# Designing a minibinder against an HTH merR-type domain-containing protein

The target is an HTH merR-type domain-containing protein.

Target sequence: MERMTVMQTTAAATEKAHEEAREGIHEEGPNRTDLCSAPPRRHPRPDGQDRYTISEVVAFTGLSAHTLRWYERIGLMSHIDRSHTGQRRYTNRDLDWLDLVGKLRLTGMPVADMVRYAELVREGDGTFAERRELLETTRQDVLERIAELQDTLAVLDRKISFYGDAGRAHASHDASHQTSHDASHEGERTR

Starting binder: PSEELLDRFYDYPFEVSKYLSGPESLRFFEYYIPKLLKAEDEEAFDKVFEEAKKAIEEFIKAKQ

Folding the sequences together gives this model.
């Protein structure tokens, strides 16, 4: 009964997920395009002039300064260069990395796994197979959560449809009562 | 608090992170780090740290 609505919603969600997956599959080397919507002007400053304080990175990412220090401490971020006064100096590459980390975090990937991924990236091209395996595991976890949400959505759709039908029946019943009241003061007409 | 004390807290959320999603780990970290920074001595720090460990352990147990 509401299966067409659920199927239509599921098909649209599936098509969108497939398109996003294809775009991710095509990425090689620097991951600037997979982080972006489209504009090449993602960064506030051009390459070569990209020096950001920790406060600026906090503003750009919404992560606290403590979290950024924690990320560096646990190896989620590579060593961050320091200025002459000892202050951290982030780059456009660091911002791109933080964008990727944000996406991985949203998949539910545990912090330990994100750190392992970062380690593999730093080790160089010999680790592609292990990086792939790590991301494939995360992909399966995401697919399982999507299926679970789709099941929940089906429950919601049934509830919404039920209350829509019940509300329509109630409104028709009230309209019949209202019509009876308008026509006369007798409630003796039954239906 | 000293760098050594903070290092202990930095290590603990990482150690248990395999039982937590990335967002859960970040949420616990962001909640407790300001409290730990306000600790005036090691005893106060340890009290907050033990509270954090207990809260995280209870959360992990409830998930299972």
């Amino acid at each position: 009964m509401e299966r067409m609505t659920v199927m239509q919603t599921t098909a649209a969600a599936t098509e969108k997920a497939h398109e996003e997956a294809r775009e991710g599959i095509h990425e090689e080397g620097p991951n600037r395009t997979d982080l972006c919507s489209a504009p090449p002007r993602r960064h506030p400053r051009p390459d070569g002039q990209d020096r950001y304080t920790i406060s600026e990175v906090v503003a750009f990412t919404g992560l606290s300064a403590h979290t950024l220090r924690w990320y560096e401490r646990i190896g989620l971020m590579s060593h961050i260069d320091r200025s002459h006064t000892g202050q951290r100096r982030y780059t456009n590459r660091d911002l791109d990395w933080l964008d990727l980390v944000g996406k991985l975090r949203l998949t539910g990937m545990p912090v330990a796994d994100m750190v392992r991924y970062a380690e593999l990236v730093r080790e160089g091209d010999g680790t592609f197979a292990e990086r792939r395996e790590l991301l494939e595991t995360t992909r399966q976890d995401v697919l399982e959560r999507i299926a679970e949400l789709q099941d929940t959505l089906a429950v919601l759709d049934r509830k919404i449809s039920f209350y829509g039908d019940a509300g329509r029946a109630h409104a028709s019943h009230d309209a019949s009562h209202q019509t009876s009241h308008d026509a006369s003061h007798e409630g003796e007409r039954t239906r | 608090p000293s760098e050594e004390l903070l290092d202990r807290f930095y290590d603990y959320p990482f150690e248990v992170s395999k039982y937590l999603s990335g967002p859960e780990s970040l949420r616990f970290f962001e909640y407790y780090i300001p409290k730990l920074l306000k600790a005036e001595d090691e005893e106060a720090f340890d009290k907050v740290f033990e509270e954090a460990k207990k809260a995280i352990e209870e959360f992990i147990k409830a998930k299972q």

Every structure and every effect on binding described here is a computational prediction, not a measurement.

## Trial 1: D7Y + L26M + Y31F

In the starting binder, D7 on helix 1 forms a salt bridge with target R73. On helix 2, L26 lies against target T67 and R105, while Y31 has no lasting contact.

The variant comes out ahead in the prediction and becomes the incumbent, the design on which further changes are made. Y7 rests against target R73 without the salt bridge, M26 retains target R105, and F31 stays off the interface. Binder Y10 also gains target R69. Packing may compensate for the lost charge pair, but no single change can be credited.

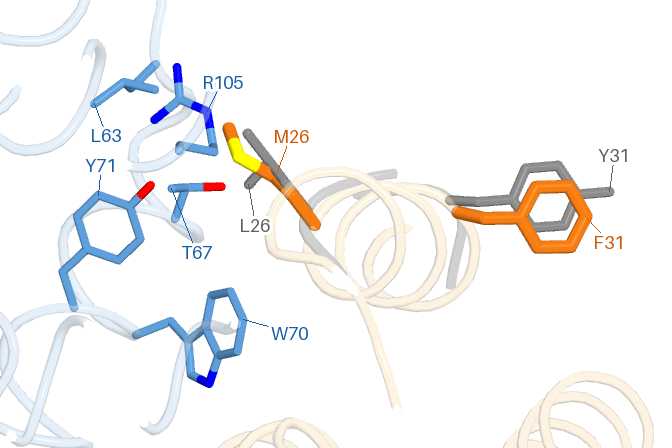
L26M and Y31F with target L63, T67, W70, Y71 and R105, showing old side chains in gray, new ones in orange and target residues in blue. In every panel, a dashed line is a polar contact in that particular model; the description keeps to bonds found in a majority of the models.

## Trial 2: P13M + R27F + K47R

Binder P13, in helix 1, touches target W70. Neither R27 in helix 2 nor K47 in helix 3 engages the target consistently.

Predicted binding is improved, and all three changes are carried forward. M13 still meets target W70, F27 and R47 make no regular contact, and binder M26 now reaches target Y71. Replacing proline may relieve the helix while preserving nonpolar contact, though that change is not isolated.

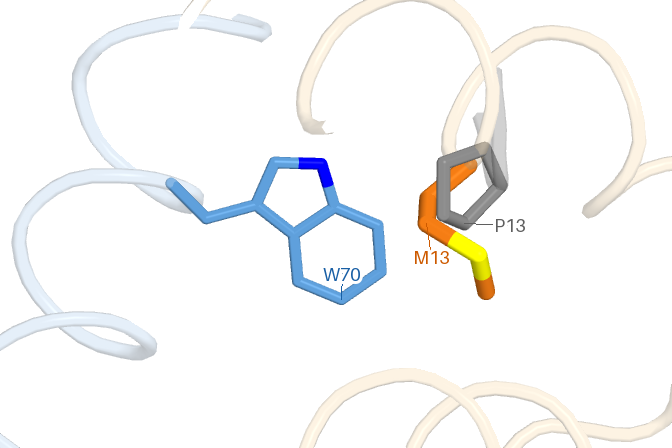
P13M beside target W70, with the old binder overlaid on the new pose.

## Trial 3: E24L + F29G + E30N

On binder helix 2, F29 sits against target H66, T67 and W70, and E30 hydrogen-bonds to target S64 and T67. E24 has no regular partner.

This design falls far behind in the prediction and cannot be placed reliably on the target. Glycine removes the ring and favors helices poorly, while asparagine has less reach than glutamate; either could contribute.

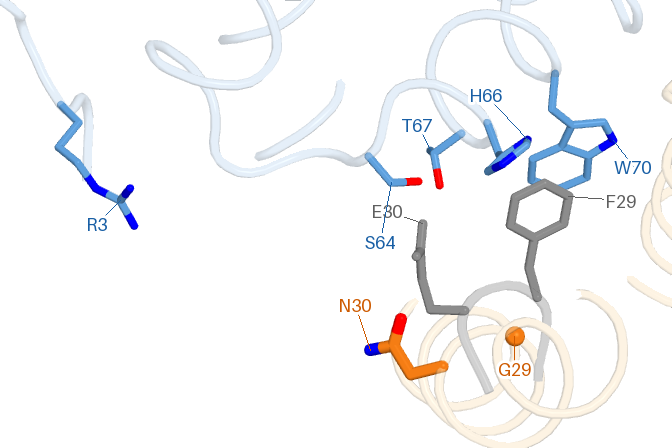
E30N and F29G with target R3, S64, H66, T67 and W70.

## Trial 4: S17E

S17, on binder helix 1, touches target V111 and hydrogen-bonds to the backbone of target A112.

Predicted binding is sharply reduced, and no dependable complex emerges. The site probably needs a small side chain: glutamate brings bulk and charge to a nonpolar patch and cannot donate a hydrogen bond as serine can.

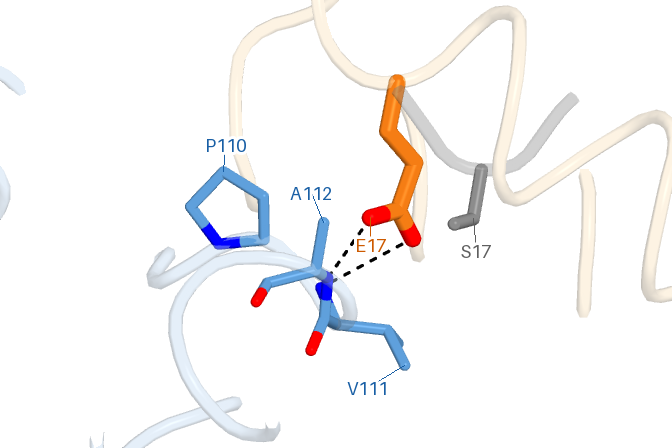
S17E with target P110, V111 and A112.

## Trial 5: Y10T + F14Q + L20H

On binder helix 1, Y10 lies against target R69, W70 and R73, with a hydrogen bond to H66 and a backbone hydrogen bond with W70. Binder F14 covers target I74, A112 and V115, while the loop residue L20 grazes target P110.

The variant comes out far behind in the prediction, with its position uncertain. Losing both aromatic rings plausibly strips away much of helix 1's packing, although the changes cannot be separated.

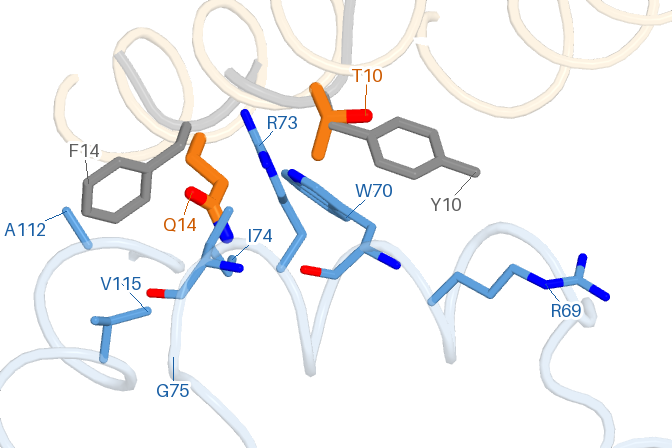
Y10T and F14Q overlaid on the earlier pose, with target R69, W70, R73, I74, G75, A112 and V115.

## Trial 6: E24A + F29Y + E30Q

In the incumbent, F29 contacts target H66, T67 and W70, E30 bonds to target S64 and T67, and E24 has no steady partner.

Predicted binding is greatly reduced. Y29 keeps the ring's contacts and adds a hydrogen bond to the backbone of target H66, but Q30 only brushes target T67. A24 remains uninvolved. The lost glutamate bonds or the cost of burying a hydroxyl may be responsible; a new hydrogen bond does not guarantee a gain.

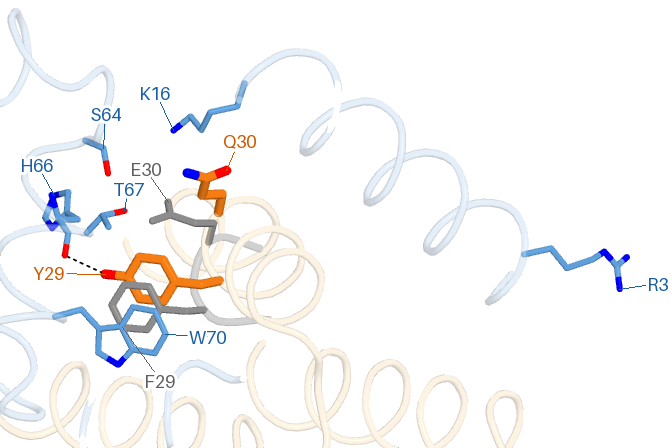
F29Y and Q30's change from glutamate, E30Q, with target R3, K16, S64, H66, T67 and W70.

## Trial 7: M13F

Binder M13 leans on target W70 from helix 1.

The prediction puts this variant far behind. F13 still touches W70, but binder Y10 loses its contact with target R69 and its backbone hydrogen bond with W70, and binder S17 loses target V111. The rigid ring appears to displace neighbors that flexible methionine accommodates.

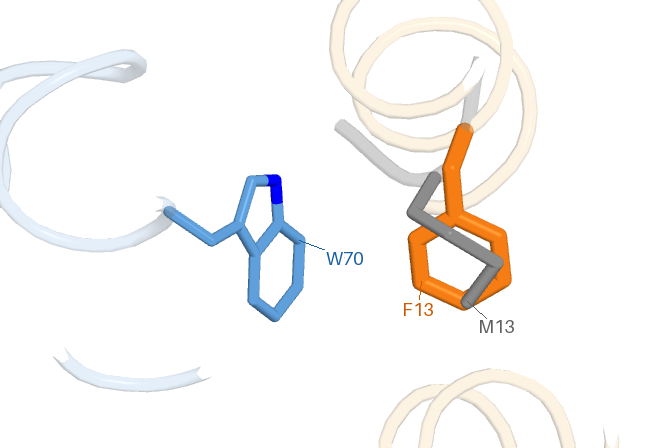
M13F beside target W70.

## Trial 8: D11E + F27W + E30M

D11, on binder helix 1, forms a salt bridge with target R73. On helix 2, F27 has no lasting contact, and E30 hydrogen-bonds to target S64 and T67.

Predicted binding is much reduced, leaving no trustworthy arrangement to inspect. Methionine cannot reproduce glutamate's bonds to these hydroxyl-bearing residues, a plausible cause, though the other changes may matter too.

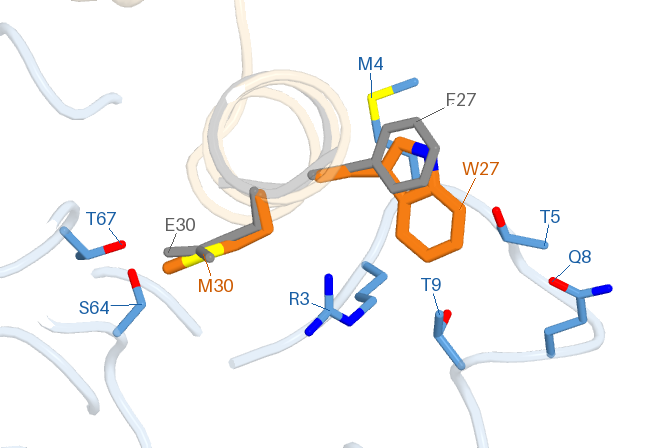
F27W and E30M overlaid on the earlier pose, with target residues including R3, S64 and T67.

## Trial 9: L6N + D11E + F29L

Binder L6, in helix 1, grazes target H66. Binder D11 pairs with target R73, and F29 spans target H66, T67 and W70.

The combination lands far behind in the prediction. E11 preserves the salt bridge, but N6 and L29 both lack contact with target H66. Binder L37 also loses H66, and binder G22 loses its backbone bond to target G108. Leucine may be too small to replace the ring.

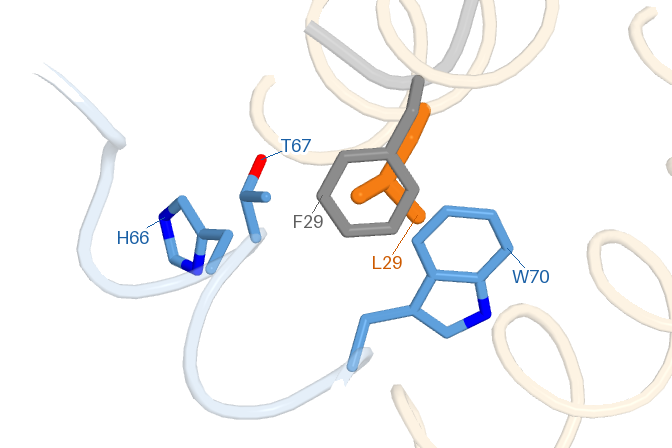
F29L with target H66, T67 and W70.

## Trial 10: D11S + K18L + L37M

On binder helix 1, D11 pairs with target R73 and K18 lightly touches target A112. L37, on helix 2, meets target H66.

Predicted binding is strongly reduced, and the binder's placement is unreliable. Serine cannot supply the salt bridge, which may explain part of the loss, but none of these changes is tested alone.

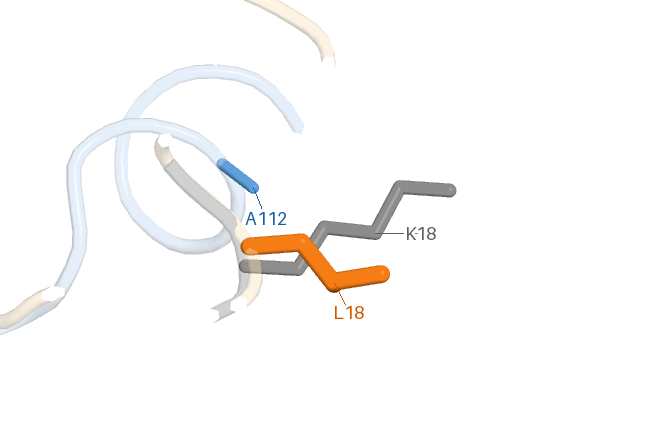
K18L overlaid on the earlier pose, beside target A112.

## Trial 11: F29V

The ring of binder F29 lies across target H66, T67 and W70.

The variant comes out behind in the prediction. V29 reaches only W70. Binder P34 gains target H66, but binder S17, M26 and L37 lose their packing against target V111, Y71 and H66, respectively. Short, branched valine probably underfills the site and lets the binder shift.

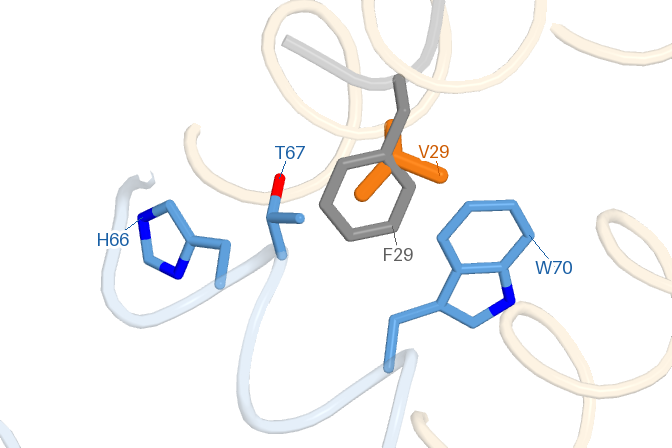
F29V with target H66, T67 and W70.

## Trial 12: G22E + F28M + F29Y

G22 begins binder helix 2 and bonds, backbone to backbone, with target G108 and M109. Binder F28 has no regular contact, while F29 meets target H66, T67 and W70.

Predicted binding is heavily reduced, with no convincing docked structure. A side chain at position 22 may crowd the target loop. F29Y, also present in trial 6, is another suspect.

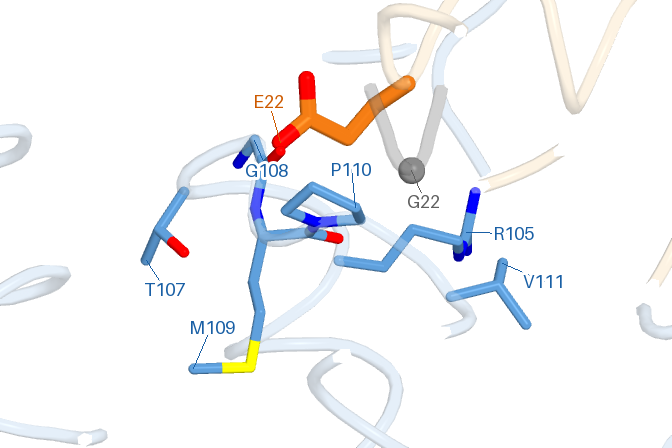
G22E overlaid on the earlier pose, with target R105, T107, G108, M109, P110 and V111.

## Trial 13: L6N

Binder L6 makes only glancing contact with target H66.

Predicted binding is essentially unchanged, and the incumbent stays. N6 has no lasting contact, so the leucine's light touch seems dispensable. This suggests that the loss in trial 9 arises from F29L, D11E or the changes acting together.

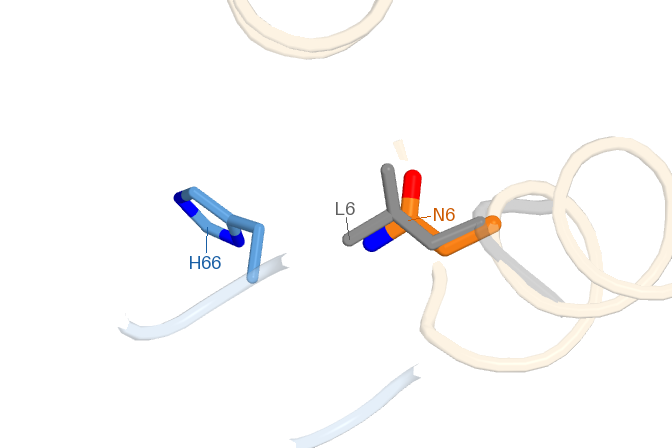
L6N beside target H66.

## Trial 14: M26Q + F29N + L37Q

Along binder helix 2, M26 touches target T67, Y71 and R105, F29 touches target H66, T67 and W70, and L37 touches target H66.

The design ends up far behind in the prediction, without a credible placement. Turning this nonpolar face into polar amides likely removes much of the benefit of burying it.

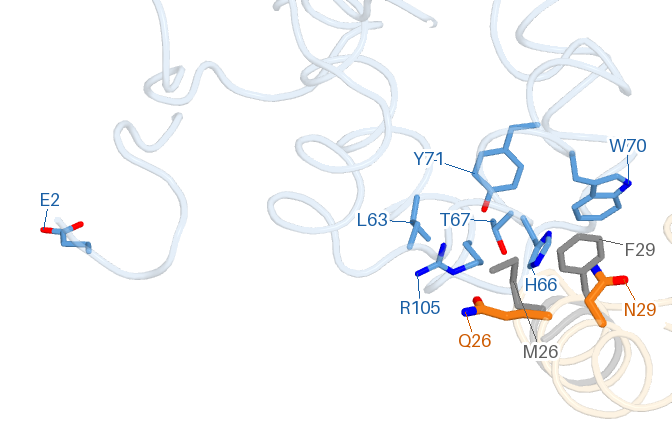
M26Q and F29N with target residues including H66, T67, W70, Y71 and R105.

## Trial 15: I33M

I33, one turn beyond F29 on binder helix 2, rests against target H66.

Predicted binding is improved, making this variant the incumbent. M33 has the same partner, so the contacts do not explain the gain. Unbranched methionine may simply fit the histidine ring more comfortably.

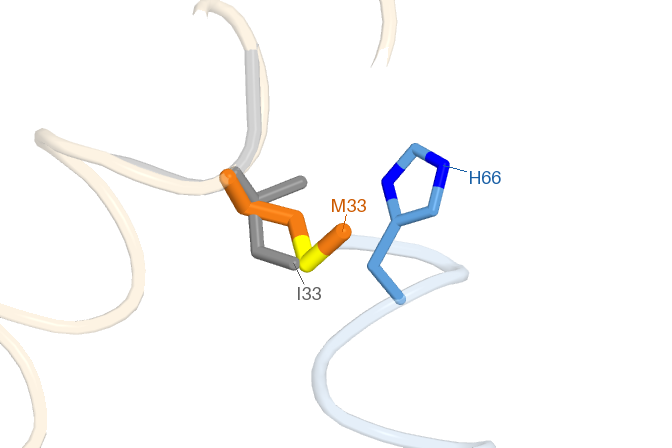
I33M beside target H66, with the old binder overlaid on the new pose.

## Trial 16: G22Q

The backbone of binder G22 hydrogen-bonds to the target loop at G108 and M109.

This change comes out behind in the prediction. Q22 touches target R105, but the backbone bonds disappear, and binder S21, P23 and M26 lose target G108, R105 and Y71, respectively. Glycine probably permits a close approach that a long side chain blocks, consistent with trial 12.

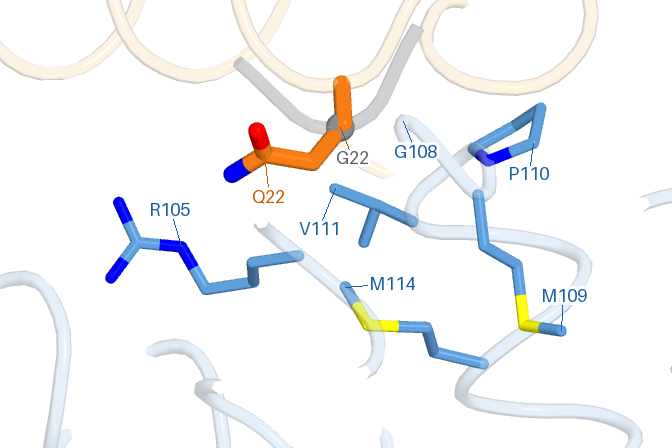
G22Q with target R105, G108, M109, P110, V111 and M114.

## What the target wants from a binder

The best design is that of trial 15, carrying D7Y + P13M + L26M + R27F + Y31F + I33M + K47R. It comes out far ahead of the start in the prediction, with a confidently modelled interface.

Final binder: PSEELLYRFYDYMFEVSKYLSGPESMFFFEFYMPKLLKAEDEEAFDRVFEEAKKAIEEFIKAKQ

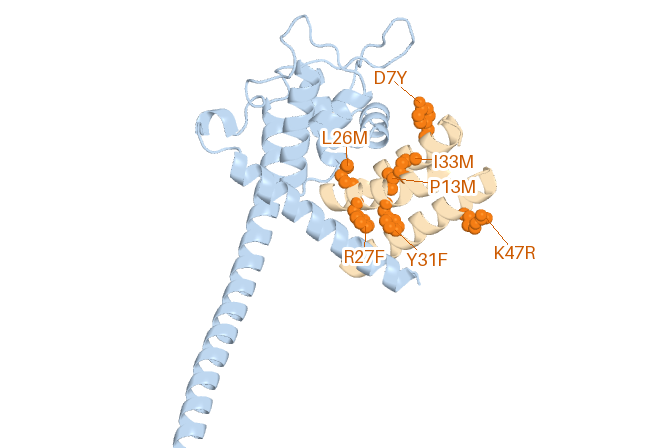
The final complex, with the target in pale blue, the binder in pale orange and side chains that differ from the start as orange spheres.

On binder helix 1, the predictions favor aromatic Y10 against target R69, W70 and R73, and F14 against target I74, A112 and V115. Binder Y7 and acidic D11 also meet target R73. These preferences rest on combined changes. Single changes more directly favor flexible methionine over phenylalanine at binder position 13, and small, hydrogen-bonding serine over glutamate at 17.

On helix 2, the predictions favor glycine at 22 for backbone pairing with target G108 and M109. Beyond it, a nonpolar face of M26, F29, M33 and L37 covers target H66, T67, W70, Y71 and R105, with phenylalanine preferred at 29 and methionine over isoleucine at 33. Binder E30 supplies hydrogen bonds to target S64 and T67; every variant lacking it falls far behind in the prediction, though each carries other changes.

The predictions argue against adding bulk at binder positions 13, 17 and 22, shrinking the ring at 29, or making the nonpolar contact faces polar.